The binder covers a face of the target where positively charged side chains lie among aromatic and greasy ones, with a few polar groups along one edge. The target was a cell wall peptidase from a phage of the genus Xiamenvirus, and the binder was a small helical protein. Every structure and every outcome below was computed; no binding was measured, so each verdict is a forecast.

Target sequence: MVEAASTATADRVISIARSWLGTPYRHQASVKGAGTDCLGVLRGVWRELYDTEPEAPPPYKPDWYDLLKDDLLLRKASQYLLPLNTLAEALPGDVLVFRMRQNMAAKHCGILVDEGRMVHALTGKDVEEVTVNHVYWKRCVGAFRFPEV

Starting binder: MEEFREKAKKMSTEELLELLAEIQRKMFAISQRDDDGDPITPEEDAEFDRLYEEMFIVVEVLAKRGEASKEEIRKAMGGGSPFFMQIVDYFLN

In silico complex, binder last:
């Protein structure tokens, strides 16, 4: 049954993502319990799911005026994960990518873990589970799925 | 928004910090209803979008002026969602 295999991968992603709850925020880090940023959680899930180290990203900054710089997070998500055609297709286990403003690079992401709930990391907070409300959805520019193990 | 930007440039730093805090409180009130699952009206949605852009303008003006510390700006933003704190890190990086 194809659905069972797909569900098993998503269930693993959710379980792993929730195991990062409470990890302190540290820019460009990816160490469960010790420090992470939003991308670091995705990298951590990847490592635990596939037993491989994902390609390390180049240094990244919140740069609101650099429209010509690579939209790195969105491009890498499209490269390593399976892009969904619409946001309505997003299910628990999928990755959401957000853009703060249309003229800026997408620099935030989170993992759906329940209907309307995601795990993410923000500056100044531990990894937490939050509601994906209308404000978040309106700023969501892509949804992506971890390939089946 | 160009009129708002010109007005903001003429305001004192103290006035801008107070305006920023007011903007944050208004945005939080709308987003809190949304968090609670209450429907937001199209008018509230439009109001949120206007406040969101005003927030960027005020933080940018404060940052370019250089009189307020990062801590002071974060304090004015402290009544708002952690999601918006990323804007402070961007402008005051």

On the target, Lys138 and Arg139 sat on a helix beside Asn133, His134 and Val135, while Arg101 lay in a loop with Met100 and Met104. Trp64 and Leu122 came from other loops. The binder met this face with its second, third and fifth helices. The starting design was the first running best, and each round altered the running best of its time.

## Round 1: Glu53Arg and Asp89His

Both changes replaced acidic binder residues. Glu53, on helix 3, formed a salt bridge with target Arg101, and Asp89, on helix 5, hydrogen-bonded to target Thr123. Together the changes were predicted to be severely damaging, and the running best stayed as it was. The model found no dependable placement for the variant. A likely reason is that Arg53 would set positive charge against positive charge at Arg101.

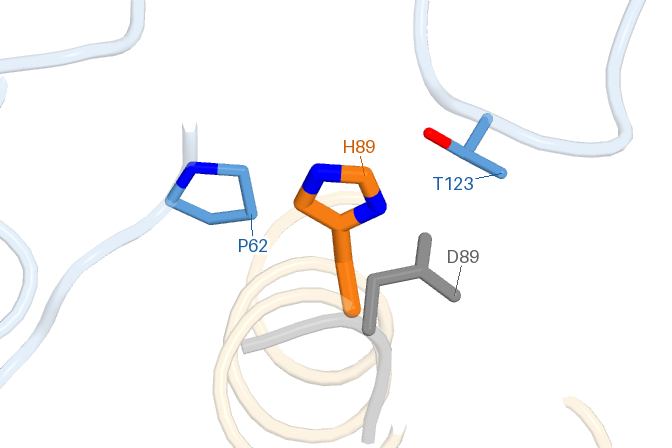
Binder change Asp89His beside target Pro62 and Thr123, with the variant laid onto the earlier pose; old side chain gray, new one orange, target residues blue. Here and below, any dashes link polar atoms that lie close in one sampled model; the discussion ignores those that don't recur across predictions.

## Round 2: Phe48Tyr, Phe56Tyr and Tyr90Arg

On helix 3, Phe48 packed against target Val135, and Phe56 against Arg101 and Met104. Tyr90, on helix 5, packed against target Asp63, Trp64 and Met104 and hydrogen-bonded to the backbone of Trp64. The trio came out far behind in the prediction and was dropped. No trustworthy pose emerged, so the new contacts are unknown. Arg90 probably cost the design an aromatic surface, though the two added hydroxyls may have contributed.

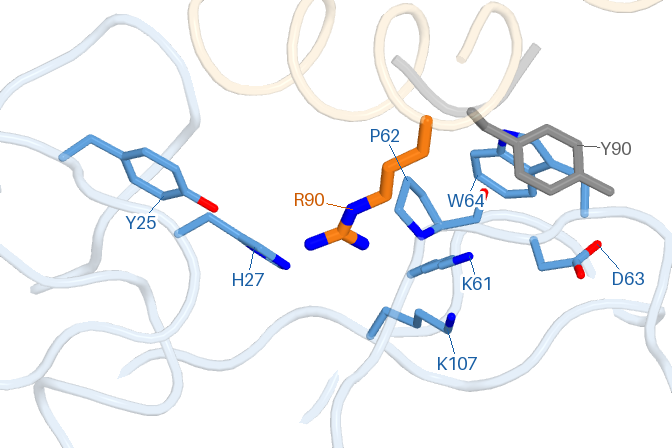
Binder change Tyr90Arg near target Tyr25, His27, Lys61, Pro62, Asp63, Trp64 and Lys107, with the variant laid onto the earlier pose.

## Round 3: Asp49Ser and Glu53Gln

These helix 3 changes removed two negative charges. Asp49 had formed salt bridges with target Lys138 and Arg139, and Glu53 one with target Arg101. The pair was expected to hurt binding badly, leaving the running best in place. The modelled complex was too uncertain to read contacts from. The neutral replacements could not form salt bridges with this basic surface, which probably explains much of the loss.

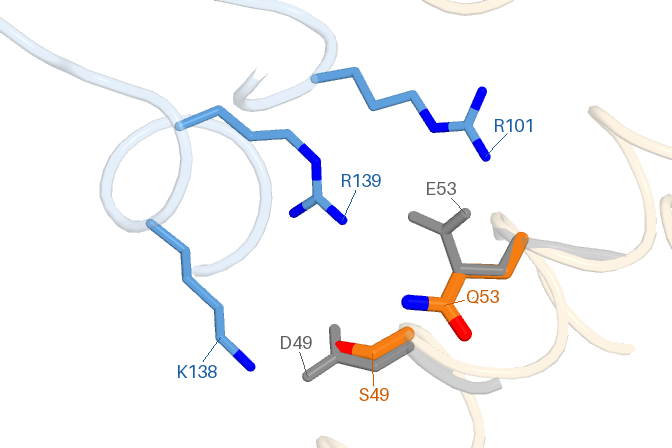
Binder changes Asp49Ser and Glu53Gln facing target Arg101, Lys138 and Arg139, with the variant laid onto the earlier pose.

## Round 4: Glu53Asp, Pro82Lys and Asp89Glu

Two changes kept the charge but altered side-chain length: Glu53 paired with target Arg101, and Asp89 hydrogen-bonded to target Thr123. The third replaced Pro82, in the loop before helix 5, which packed against target Lys125. The prediction again put the variant far behind, and it was not kept. Its pose could not be relied on. Lys82 would probably have been repelled by Lys125, but the effect of the two length changes cannot be separated from it.

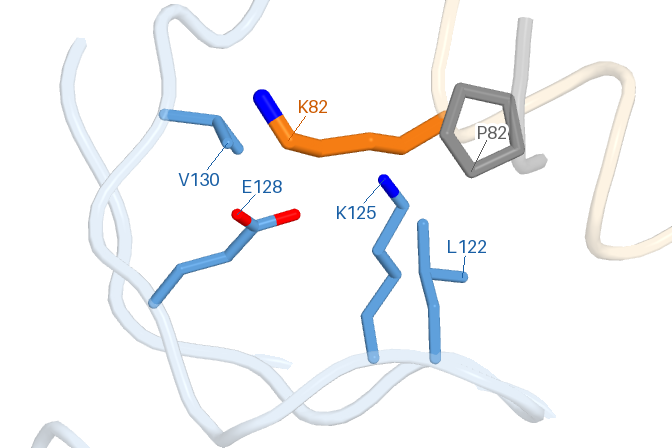
Binder change Pro82Lys near target Leu122, Lys125, Glu128 and Val130.

## Round 5: Tyr52Glu and Ile87Val

Tyr52, on helix 3, packed against target Met100 and Arg139 and hydrogen-bonded to Arg139 and to the backbone of Met100. Ile87, on helix 5, packed against the same methionine. The double change was predicted to weaken binding, by a plain rather than a large margin, and the running best stood. Without a confident placement, the contacts do not explain why: glutamate might have been expected to suit Arg139.

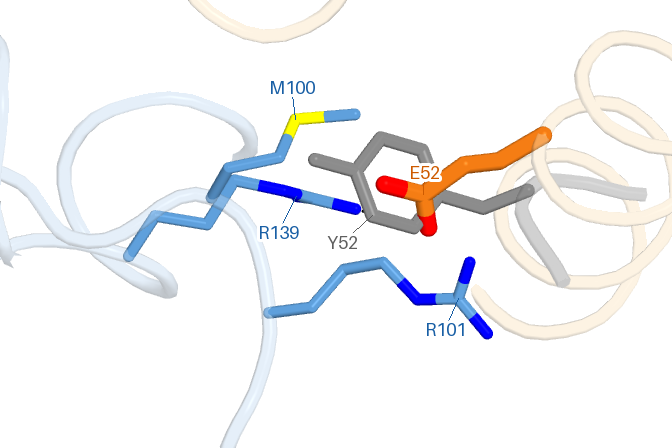
Binder change Tyr52Glu near target Met100, Arg101 and Arg139.

## Round 6: Asp45Glu, Glu53Arg and Phe83Val

Asp45, on helix 3, hydrogen-bonded to target His134 and formed a salt bridge with Lys138. Glu53 held its salt bridge with Arg101. Phe83, on helix 5, packed against target Met100, His108, Tyr136 and Arg139. Altering all three was predicted to be heavily damaging, so none was carried forward. The model offered no reliable pose. Valine is much smaller than phenylalanine and probably filled less of the surface, while Arg53 again brought like charge to Arg101.

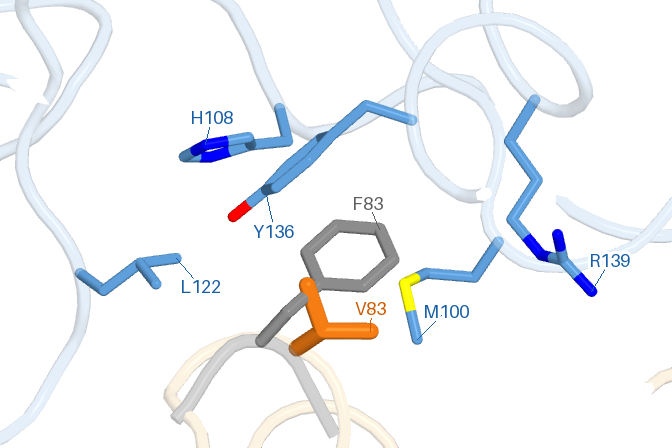
Binder change Phe83Val among target Met100, His108, Leu122, Tyr136 and Arg139, with the variant laid onto the earlier pose.

## Round 7: Tyr52Ala and Tyr90Trp

The first change cut Tyr52 back to a small side chain, giving up its contacts with target Met100 and Arg139. The second exchanged one aromatic for a larger one at Tyr90, which touched target Asp63, Trp64 and Met104. This pair was expected to help, and it became the running best. Ala52 made no steady contact, whereas Trp90 packed against target His27, Pro62 and Lys107 and hydrogen-bonded to Tyr25. The broader aromatic surface of tryptophan is a plausible source of the gain, although the two changes were never separated.

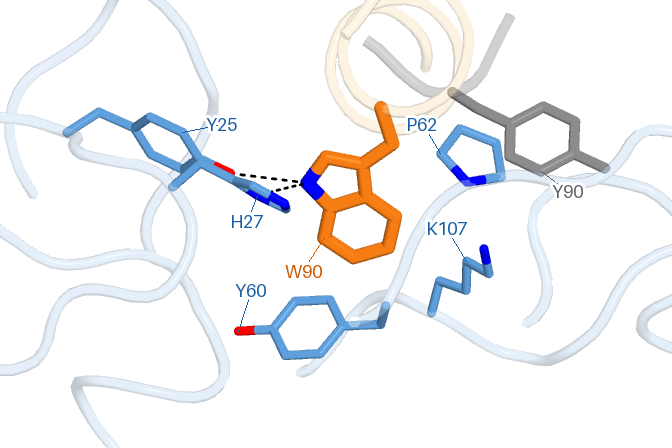
Binder change Tyr90Trp near target Tyr25, His27, Tyr60, Pro62 and Lys107, with the old binder laid onto the new pose.

## Round 8: Glu60Asp and Phe84Ile

Glu60, near the end of helix 3, packed against target Trp64. Phe84, on helix 5, packed against target Met100 and Arg139 in the running best. Shortening one and replacing the other's ring came out behind in the prediction, and the running best was retained. Neither new residue kept a steady contact with the target, probably because both side chains were smaller.

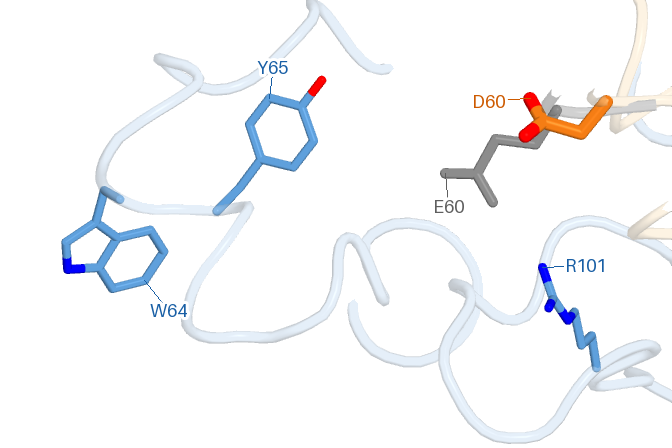
Binder change Glu60Asp near target Trp64, Tyr65 and Arg101.

## Round 9: Glu60Gln, Gln86Asp and Trp90Phe

Glu60 still packed against target Trp64. Gln86, on helix 5, packed against target Met100, Leu122 and Thr123 and hydrogen-bonded to His108. Trp90 packed against His27, Pro62 and Lys107 and hydrogen-bonded to Tyr25. Changing all three was predicted to be very damaging, and the running best survived. No secure pose was obtained. Phenylalanine is aromatic but smaller than tryptophan and cannot hydrogen-bond through its side chain, which may account for part of the drop.

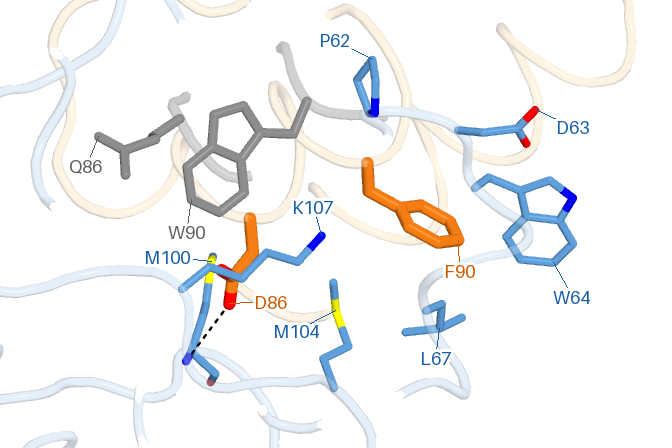
Binder changes Trp90Phe and Gln86Asp near target Pro62, Asp63, Trp64, Leu67, Met100, Met104 and Lys107.

## Round 10: Asp35Asn and Ser81Asp

Asp35, on helix 2, hydrogen-bonded to target Asn133, while Ser81, in the loop before helix 5, had no steady contact. One change removed a negative charge and the other added one. Together they were predicted to be advantageous and were carried forward. Asn35 kept the hydrogen bond to Asn133, and Asp81 grazed Asn133 and Tyr136. Elsewhere, Phe56 and Trp90 gained packing on Met100. The new negative charge may have suited the basic surroundings, but the contacts do not assign the credit.

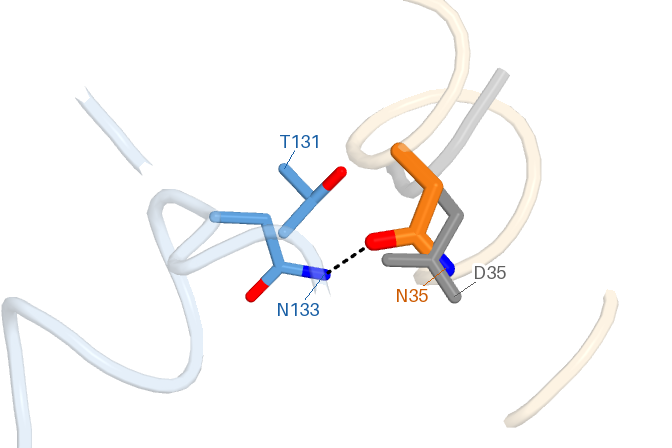
Binder change Asp35Asn near target Thr131 and Asn133.

## Round 11: Asp34Leu and Met85Asp

Asp34, on helix 2, packed against target Asn133 and His134 and hydrogen-bonded to the backbones of His134 and Val135. Met85, on helix 5, made no steady contact with the target. The exchange was expected to weaken binding greatly, and the running best did not change. The pose was again undependable. Leu34 could not make the old hydrogen bonds and was bulkier than aspartate, but the new charge at position 85 may have done equal harm.

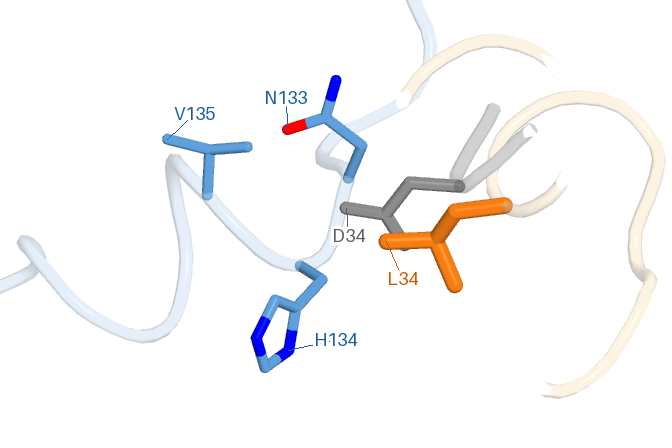
Binder change Asp34Leu near target Asn133, His134 and Val135.

## Round 12: Ile23Leu, Asp34Ala and Ala52Asn

Ile23, on helix 2, had no steady contact. Asp34 held the packing and backbone hydrogen bonds described in the previous round, and Ala52 only brushed target Arg139. The three changes came out far ahead in the prediction and formed the new running best. Asn52 hydrogen-bonded to Arg139 and to the backbone of Met100. Ala34 still packed against His134, and neighboring Ser31 gained a hydrogen bond to that histidine. The polar side chain of Asn52 is a likely contributor, but nothing isolated it from its companions.

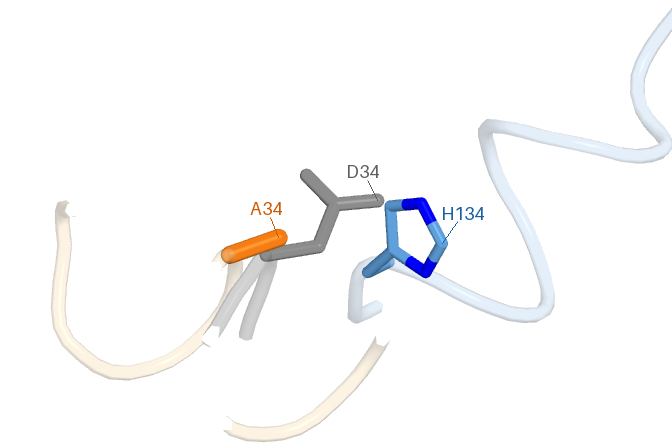
Binder change Asp34Ala beside target His134, with the old binder laid onto the new pose.

## Round 13: Asp81Gly and Gln86Asp

By now Asp81 formed a salt bridge with target Arg139, and Gln86 packed against target Leu122. Replacing both was predicted to be strongly damaging, so the running best was kept. Gly81 lost its steady contact, Asp86 only skimmed Thr123, and Phe83 no longer packed against His108 or Leu122. Losing the charge pair with Arg139 probably hurt, as may have placing a charge beside greasy Leu122.

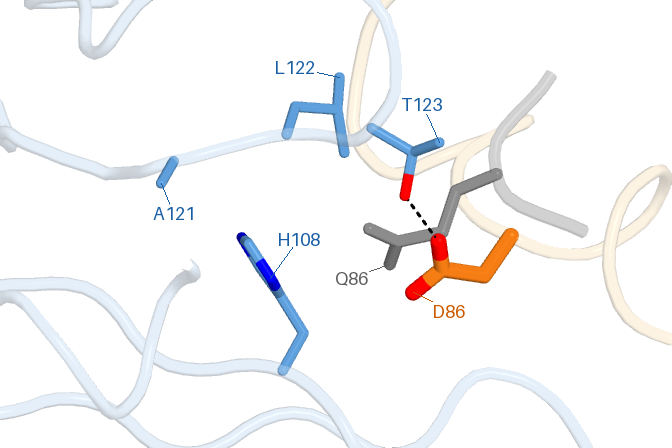
Binder change Gln86Asp near target His108, Ala121, Leu122 and Thr123.

## Round 14: Glu53Asp and Pro82Ser

Glu53 paired with target Arg101, and Pro82 packed against target Val135 and Tyr136. Shortening the first and making the second polar put the variant far behind in the prediction, and it was set aside. Asp53 nevertheless kept the salt bridge. Ser82 touched Leu122 and Lys125 only lightly, and Asp81 lost its salt bridge with Arg139. The loss of proline's greasy surface is the likelier cause, though not a proven one.

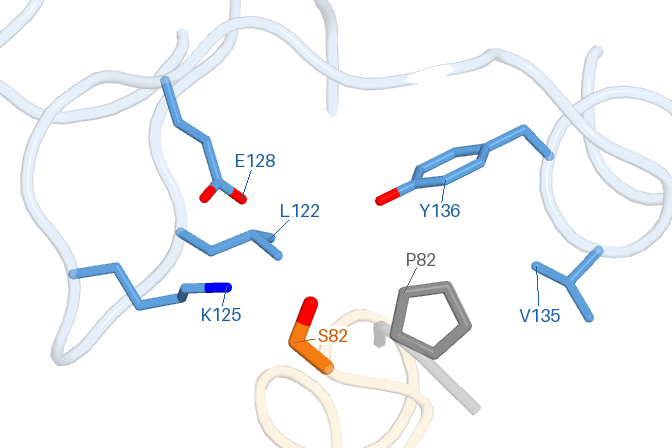
Binder change Pro82Ser near target Leu122, Lys125, Glu128, Val135 and Tyr136.

## Round 15: Phe48Leu, Glu60Arg and Phe91Met

Phe48 packed against target His134 and Lys138, Glu60 brushed Trp64 and Arg101, and Phe91, on helix 5, packed against Trp64. The three changes together were expected to hurt binding severely, and the running best remained. Leu48 kept only Lys138, Met91 lost its steady contact, and Arg60 lay close to Arg101. Repulsion between those arginines and the loss of two aromatic rings probably both counted.

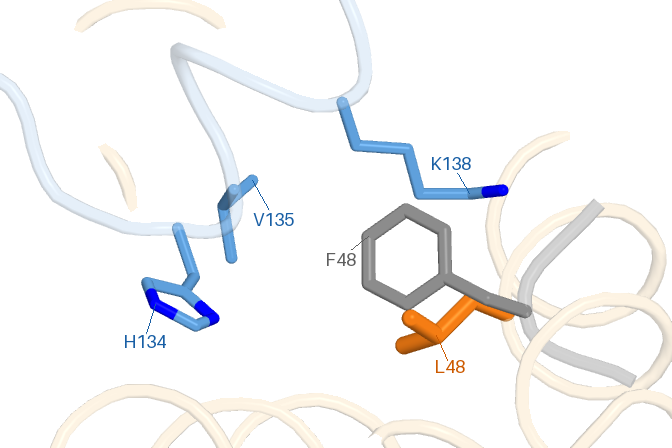
Binder change Phe48Leu near target His134, Val135 and Lys138.

## The overall best

The design from Round 12 finished as the overall best and was predicted to bind far more strongly than the starting design. Its modelled interface was confident.

Final binder: MEEFREKAKKMSTEELLELLAELQRKMFAISQRANDGDPITPEEDAEFDRLNEEMFIVVEVLAKRGEASKEEIRKAMGGGDPFFMQIVDWFLN

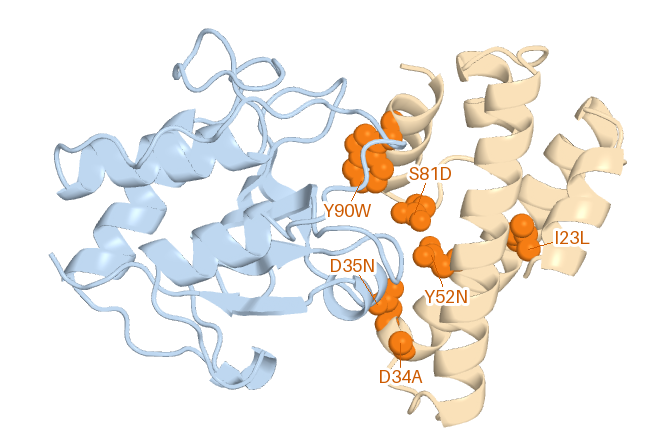
The whole final complex, with the target pale blue, the binder pale orange, and side chains that differ from the start shown as orange spheres.

## What this target wants from a binder

The predictions favor acidic side chains opposite the target's basic ones: Asp45 and Asp49 toward Lys138, Glu53 toward Arg101, and Asp81 toward Arg139. Every variant that altered Glu53 fared far worse, even with the charge kept, but always alongside another change. Positive charge near Arg101 is best avoided.

They also favor aromatic bulk at Phe48, Phe56, Phe83 and Phe91, and tryptophan at position 90, where arginine and phenylalanine both appeared in losing variants. Pro82 is best left greasy and Gln86 uncharged. Position 52 accepted alanine and then asparagine in improved designs, so its original tyrosine was not essential; asparagine's hydrogen bonds look useful. At position 34, alanine appeared in a winning set and leucine in a losing one, which hints that a small residue suits the spot near His134. Because changes always came in groups, these remain preferences of the model, not separately proven rules.